Client: A tyrosine next to the C-terminus stands out in this site. The target is a nuclear transport factor 2 family protein from the Bacteroidota/Chlorobiota group: MANPQWVLDLLKSVDDNDSDKFVSFLTDDCEFKFGNADAVKGNANVKAAVEGFFGSIKGLKHSNIETIISGDVVVTPGLVTYTRHNGTTLSVNFCNLFRMKGDKIQNYNIYIDISQLYA

The starting minibinder, our first template, is: SILEEIIEFYEFMKRFLRENFMKNEQDIILFFKFMSLIAKLEELIEKAEEEELSDEELREELKKIRREFLKLYRKYEEAQRERANQ

Structure prediction before any mutation:
């Protein structure tokens, strides 16, 4: 099945470091969980967290996106390539699990291992 | 040399992050702030290699990054004590 446009637009907003666009896909009281870290609660707090992440790398690019939908659950495995400030890159597999509330994301869970970013 | 000092701190910062954040649930906002310091060190190494800054300028920038690390590290320690008390 082709990827829904809103999934592609969401991931592009991350690739573009557009925190305002990114949080526009989320509910006001969303919960955002990156790997095993504690959940970040609330749209404004999520915006601050992702802005911090954008500052920690030179860039990123999502590719190889698949989308699986079951009811209000959306799963998007793929590949993400990080560019470090020194120009070197790291590509890792990721999987997002979204729980939707209407047409917005209520829970945003990211399953990823970025340990090699600091090898 | 100042470049060697910057690289040593950069390598220390990477080890610190791997050992303390990558294995356990942590405050993601604090984690990203440590990541941003590593990014600043990467930029500083590049500037040193390209001779964009004097040794004095490099030492001042390294000093600023070390001060910010200590501020974040104190917050990290406080968070660890609170988790231990829960």
């Amino acid at each position: 099945m082709a990827n829904p446009q809103w999934v592609l637009d969401l991931l592009k907003s991350v690739d573009d470091n557009d925190s305002d666009k990114f949080v526009s896909f989320l509910t006001d009281d969303c919960e955002f969980k990156f790997g095993n870290a504690d959940a970040v609660k609330g749209n404004a707090n999520v915006k601050a967290a992702v802005e911090g992440f954008f500052g920690s790398i030179k860039g990123l690019k999502h590719s190889n996106i698949e989308t699986i939908i079951s009811g209000d659950v959306v799963v998007t495995p793929g590949l993400v390539t990080y560019t470090r400030h020194n120009g070197t890159t790291l590509s890792v597999n990721f999987c997002n699990l979204f729980r939707m509330k209407g047409d917005k994301i209520q829970n945003y869970n990211i399953y990823i291992d970025i340990s090699q970013l600091y090898a | 040399s100042i470049l060697e000092e910057i690289i040593e701190f950069y390598e220390f910062m990477k080890r610190f992050l791997r050992e303390n954040f990558m294995k356990n649930e942590q405050d993601i906002i604090l984690f990203f702030k440590f990541m941003s310091l590593i990014a600043k060190l990467e930029e500083l190494i590049e500037k040193a290699e390209e001779e964009e800054l004097s040794d004095e300028e490099l030492r001042e920038e390294l000093k600023k990054i070390r001060r910010e690390f200590l501020k974040l590290y104190r917050k990290y320690e406080e968070a660890q004590r609170e988790r231990a008390n829960q």

Consultant: That tyrosine is the target's Tyr118. All structures and binding effects here come from computation rather than measurement.

Client: Take binder Phe34 to Leu and Gln80 to Glu, where neither original steadily touches the target. Beneficial, detrimental or neutral?

Consultant: Predicted detrimental, with an uncertain binding position. The contacts don't explain why.

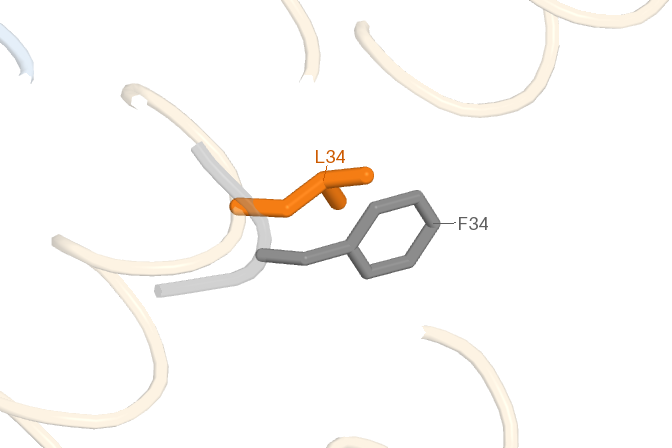
Binder Phe34 to Leu, with no target residue nearby; close-ups show old side chains gray, new ones orange and target residues blue. The close-ups each come from a single predicted structure, whose polar contacts are dashed; the text counts only contacts that most of the models share.

Client: Next, Glu25 to Ile, Met35 to Gln and Glu43 to Asp. Glu25 grazes target Asn36 and Ala37, Met35 meets target Phe53, Ser56, Ile114 and Tyr118, and Glu43 hydrogen-bonds to target His85. More or less avid binding?

Consultant: More avid, the model suggests, so this becomes the template. Ile25 grazes Ala37, Gln35 keeps only Tyr118, and Asp43 loses His85. Binder Ile29 gains target Val40 and Asn45, and binder Phe31 gains Tyr118, while binder Leu17, Arg18 and Met22 lose contacts. Resettling may help, but no single replacement earns credit.

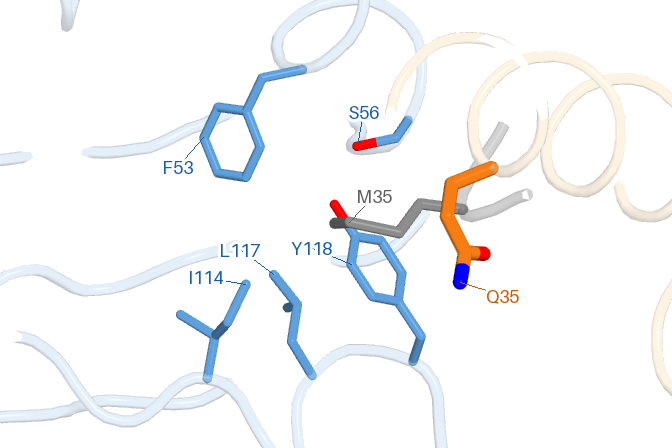
Met35 to Gln near target Phe53, Ser56, Ile114 and Tyr118.

Client: Lys33 to Phe and Ser36 to Pro? Lys33 skims target Ala48 and Gly52; Ser36 hydrogen-bonds to target Gly55's backbone. Is the complex more or less stable?

Consultant: Far less stable in prediction, with no reliable placement. Proline probably disrupts the binder's second helix, and cannot donate that bond.

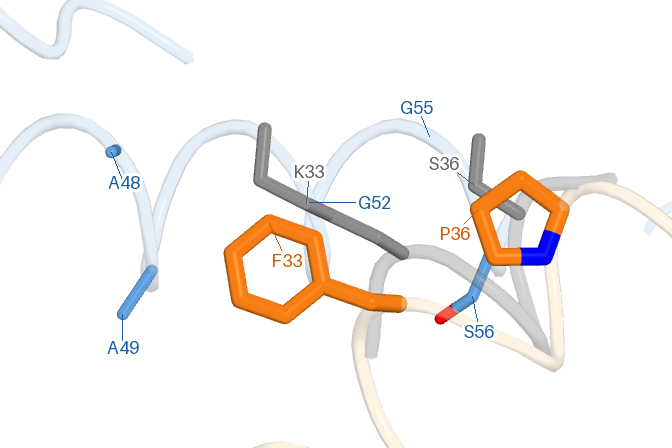
Ser36 to Pro and Lys33 to Phe near target Ala48, Gly52 and Gly55.

Client: Ile28 to Met and Ala39 to Val? Ile28 rests on target Phe34 and Ala37, Ala39 on target Ser56 and His85. Stronger or weaker?

Consultant: Much weaker, as modelled, and the docking is doubtful. Valine may crowd a tight spot, or methionine fit poorly.

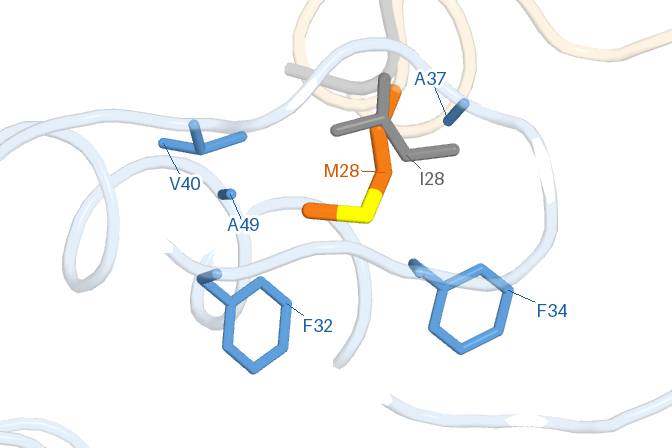
Ile28 to Met near target Phe32, Phe34 and Ala37.

Client: How would you label Phe31 to Tyr with Phe32 to Asn? Phe31 lies against target Tyr118, Phe32 against target Phe34, Gly52 and Phe53.

Consultant: Highly detrimental in prediction, leaving no dependable arrangement. Asparagine likely suits that greasy patch poorly.

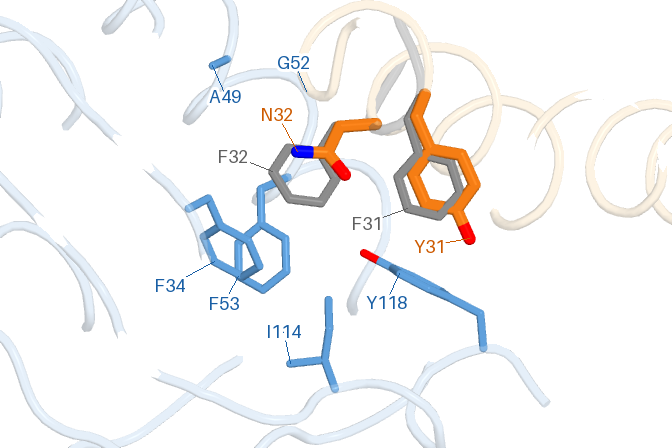
Phe32 to Asn and Phe31 to Tyr, overlaid on the template's pose, near target Phe34, Phe53 and Tyr118.

Client: Lys14 to Leu and Glu46 to Gln? Lys14 hydrogen-bonds to target Tyr118's backbone; Glu46 has no lasting contact. What happens to avidity?

Consultant: It is expected to fall. Neither newcomer holds the target, and leucine's inability to make that bond is a plausible cause.

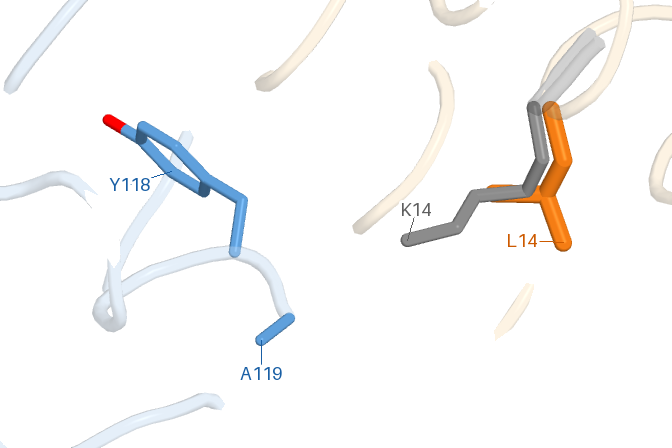
Lys14 to Leu near target Tyr118 and Ala119.

Client: Gln35 to Phe, Ser36 to Gly and Ala39 to Leu? The originals touch target Tyr118, Gly55, and Ser56 with His85, respectively. Is the complex steadier or shakier?

Consultant: Far shakier, by computation, and hard to place. Added bulk may push the helix away, while glycine may loosen it.

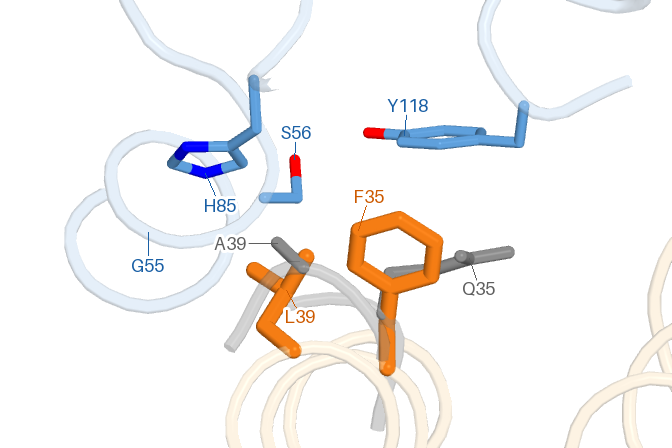
Ala39 to Leu and Gln35 to Phe near target Ser56, His85 and Tyr118.

Client: Gln26 to His and Lys33 to Ala? Gln26 pairs backbone to backbone with target Asp38; Lys33 skims target Ala48 and Gly52. Stronger or weaker?

Consultant: Predicted stronger, and both carry into the template. His26 keeps the pairing and Ala33 stands clear. Binder Ile28 trades target Ala37 for Ala49, Ile29 loses target Val40, and Ser36 loses its hydrogen bond. These contacts don't explain the gain.

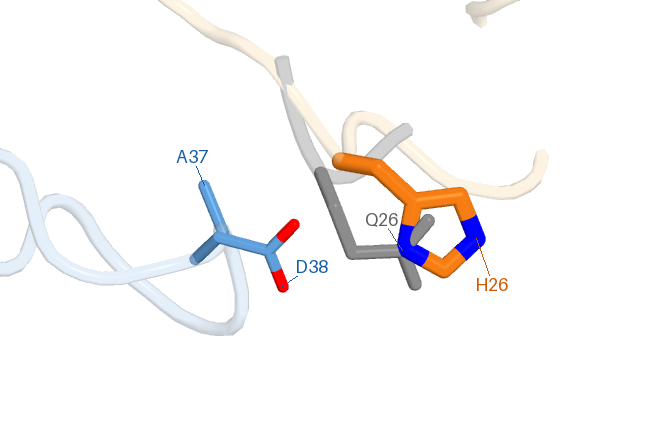
Gln26 to His near target Ala37 and Asp38.

Client: Your label for Lys14 to Arg, Phe32 to Tyr and Glu42 to Arg? Lys14 bonds to target Tyr118, Phe32 covers target Phe34, Gly52 and Phe53, and Glu42 brushes target His85.

Consultant: Severely detrimental, the model says, with no trustworthy docking. Burying tyrosine's hydroxyl could be costly, though either arginine might contribute.

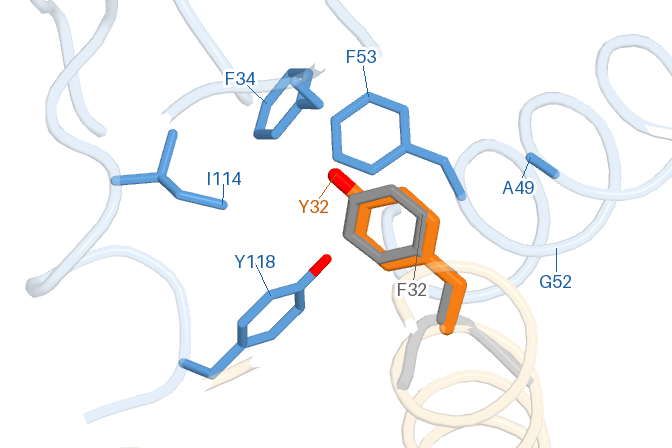
Phe32 to Tyr near target Phe34, Gly52 and Phe53.

Client: His26 to Met and Phe32 to Met? His26 pairs with target Asp38, and Phe32 fills that same patch. Does it bind more or less avidly?

Consultant: Far less avidly in prediction, without a credible placement. Methionine is greasy, but perhaps cannot substitute for a flat ring.

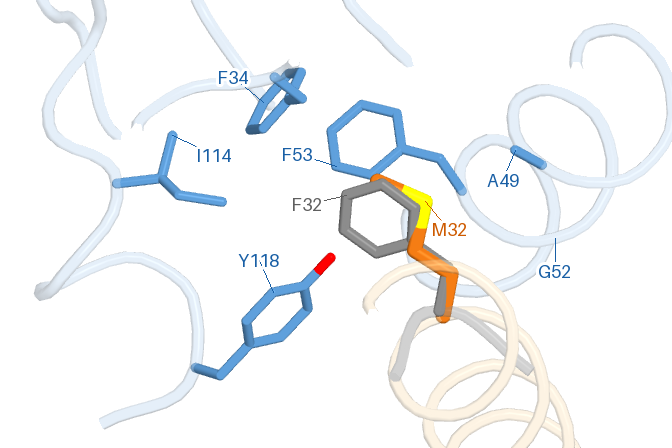
Phe32 to Met near target Phe34, Gly52 and Phe53.

Client: Ile25 to Leu and Phe31 to Leu? Ile25 grazes target Ala37 and Asp38; Phe31 leans on target Tyr118. More or less stable?

Consultant: Much less stable, as computed. Leu25 still grazes Ala37, but Leu31 loses Tyr118, suggesting that the ring's reach matters.

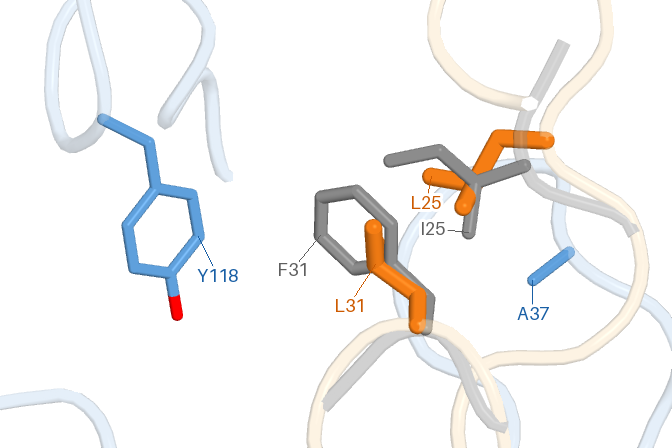
Ile25 to Leu and Phe31 to Leu near target Ala37 and Tyr118.

Client: Ile6 to Met and Ile28 to Leu? Ile6 makes no steady target contact; Ile28 meets target Phe32, Phe34, Val40 and Ala49. Stronger or weaker?

Consultant: Modelled stronger, making this design the template. Met6 stays clear, Leu28 exchanges Ala49 for Ala37, and binder Ile25 settles onto Ala37 too. Leucine's branching may fit better, though its effect isn't isolated.

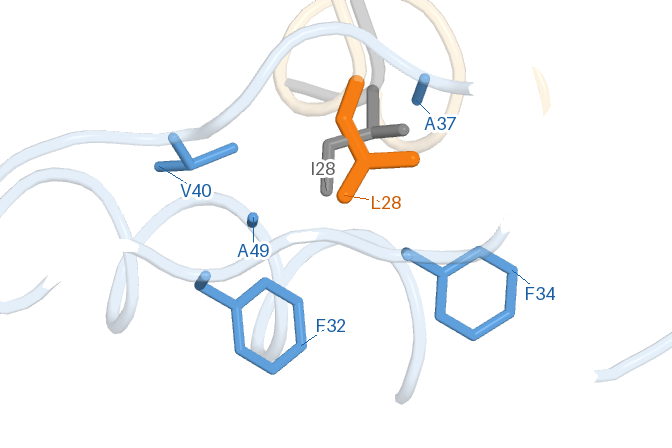
Ile28 to Leu near target Phe32, Phe34, Ala37 and Val40.

Client: Which label fits Leu28 to Tyr with Phe31 to Asn? Leu28 occupies that hydrophobic spot, and Phe31 touches target Tyr118.

Consultant: Predicted very detrimental, with the binder's position unresolved. Tyrosine may be too large, and asparagine too small and polar.

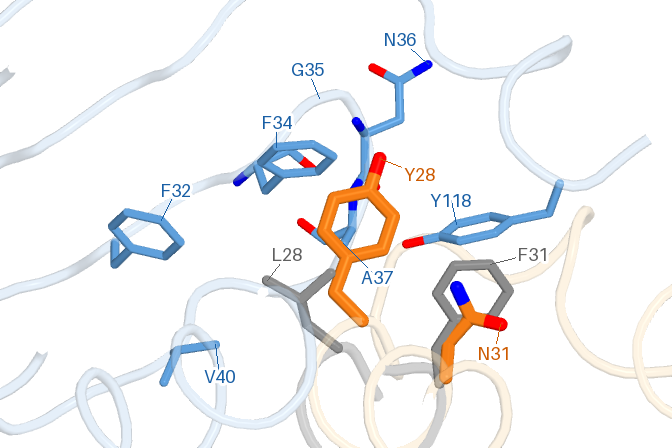
Leu28 to Tyr and Phe31 to Asn, overlaid on the template's pose, near target Phe34, Ala37 and Tyr118.

Client: His26 to Lys and Ser36 to Gly? His26 pairs with target Asp38; Ser36 rests on target Gly55 and Ser56. More or less avid?

Consultant: Far less avid in the model. Lys26 keeps the pairing and binder Arg83 gains a salt bridge to Asp38, but Gly36 hardly touches its neighbors. Binder Ile25, Phe32 and Asp43 lose contacts with target Ala37, Phe34 and His85, respectively. Glycine may unsettle the helix.

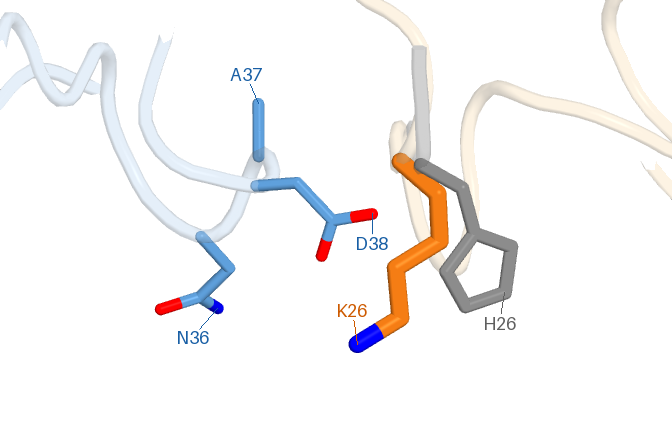
His26 to Lys near target Asn36, Ala37 and Asp38.

Client: Phe31 to Ile and Glu42 to Tyr? Phe31 meets target Tyr118; Glu42 brushes target His85 and Asn86. What happens to the complex's stability?

Consultant: It is predicted to drop. Tyr42 lies against His85 and Asn86, but Ile31 misses Tyr118 and binder Lys14 loses its bond there. Those losses apparently outweigh the gain.

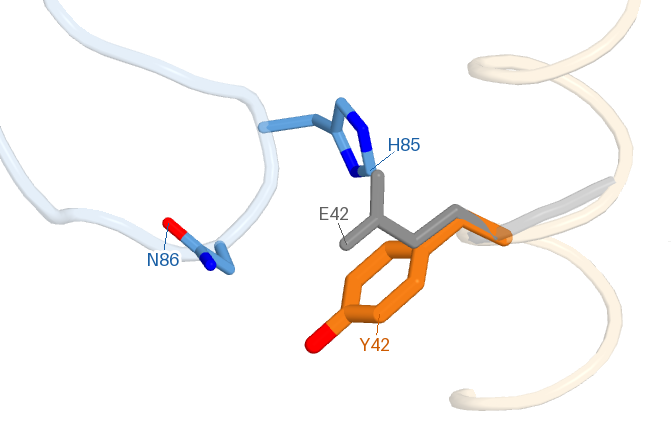
Glu42 to Tyr near target His85 and Asn86.

Client: Phe32 to Tyr and Glu42 to Asn? Phe32 covers target Phe34, Gly52 and Phe53; Glu42 brushes target His85 and Asn86. Stronger or weaker?

Consultant: Expected to be far weaker, with uncertain docking. Both Tyr32 designs fare poorly, casting suspicion on the hydroxyl, though both also replace Glu42.

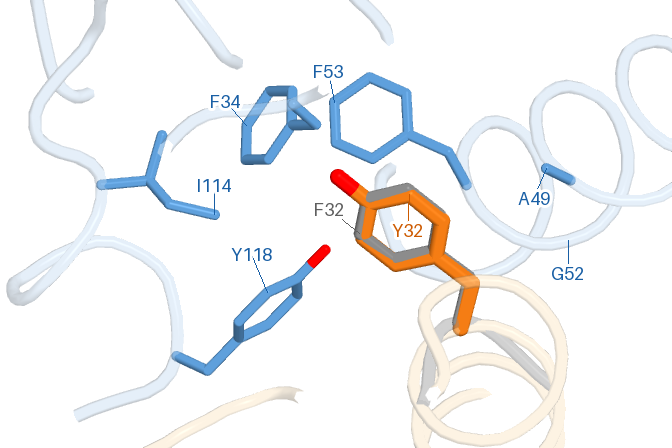
Phe32 to Tyr near target Phe34, Gly52 and Phe53.

Client: And the label for Phe32 to Ser with Gln35 to Thr? Phe32 covers that patch, and Gln35 touches target Tyr118.

Consultant: Strongly detrimental in prediction, with no convincing placement. Shorter side chains probably leave both surfaces uncovered.

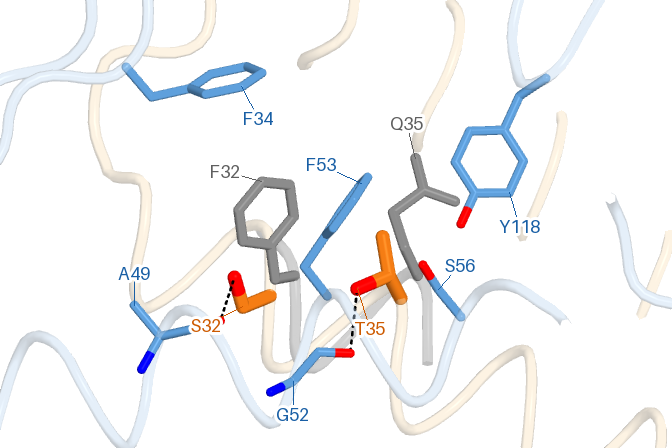
Phe32 to Ser and Gln35 to Thr near target Phe34, Phe53 and Tyr118.

Client: Glu42 to Gly and Asp43 to Glu? Glu42 brushes target His85 and Asn86; Asp43 now hydrogen-bonds to His85. More or less avid?

Consultant: Less avid, as modelled. Glu43 preserves the bond, but Gly42 loses touch and binder Lys14 releases target Tyr118. Glycine's flexibility may be responsible.

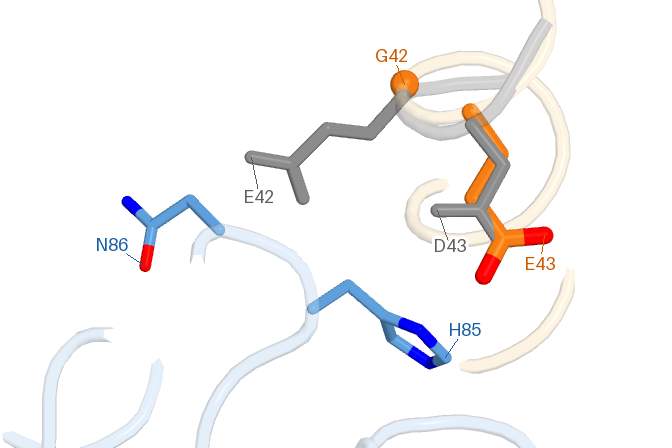
Asp43 to Glu and Glu42 to Gly near target His85 and Asn86.

Client: Which design comes out best?

Consultant: The one carrying Met6, Ile25, His26, Leu28, Ala33, Gln35 and Asp43. It is predicted to bind far better than the start, with a confidently modelled interface: SILEEMIEFYEFMKRFLRENFMKNIHDLILFFAFQSLIAKLEDLIEKAEEEELSDEELREELKKIRREFLKLYRKYEEAQRERANQ

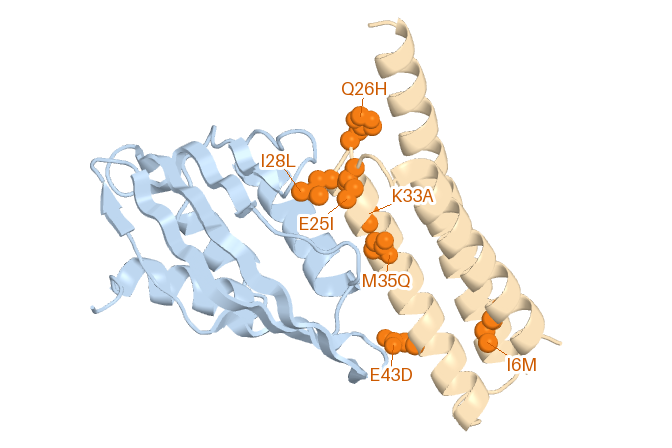
The final complex, target pale blue and binder pale orange, with side chains changed from the start as orange spheres.

Client: What does this target want?

Consultant: The predictions favor a hydrophobic center: binder Phe32 on target Phe34, Gly52 and Phe53, Leu28 on target Phe32, Phe34, Ala37 and Val40, and Ile29 on target Asn45, Ala48 and Ala49. Target Tyr118 takes binder Phe31's ring, Gln35's side chain and a hydrogen bond from Lys14.

Around that center, they favor small binder residues, Ser36 and Ala39, against target Gly55, Ser56 and His85, and an acid at binder position 43 for His85. In the binder's loop, Ile25 covers target Ala37 and position 26 pairs with target Asp38's backbone.

They disfavor replacing binder Phe31 or Phe32, enlarging Ala39, or putting glycine or proline into the contacting helix. Since replacements always came in groups, each preference remains an inference.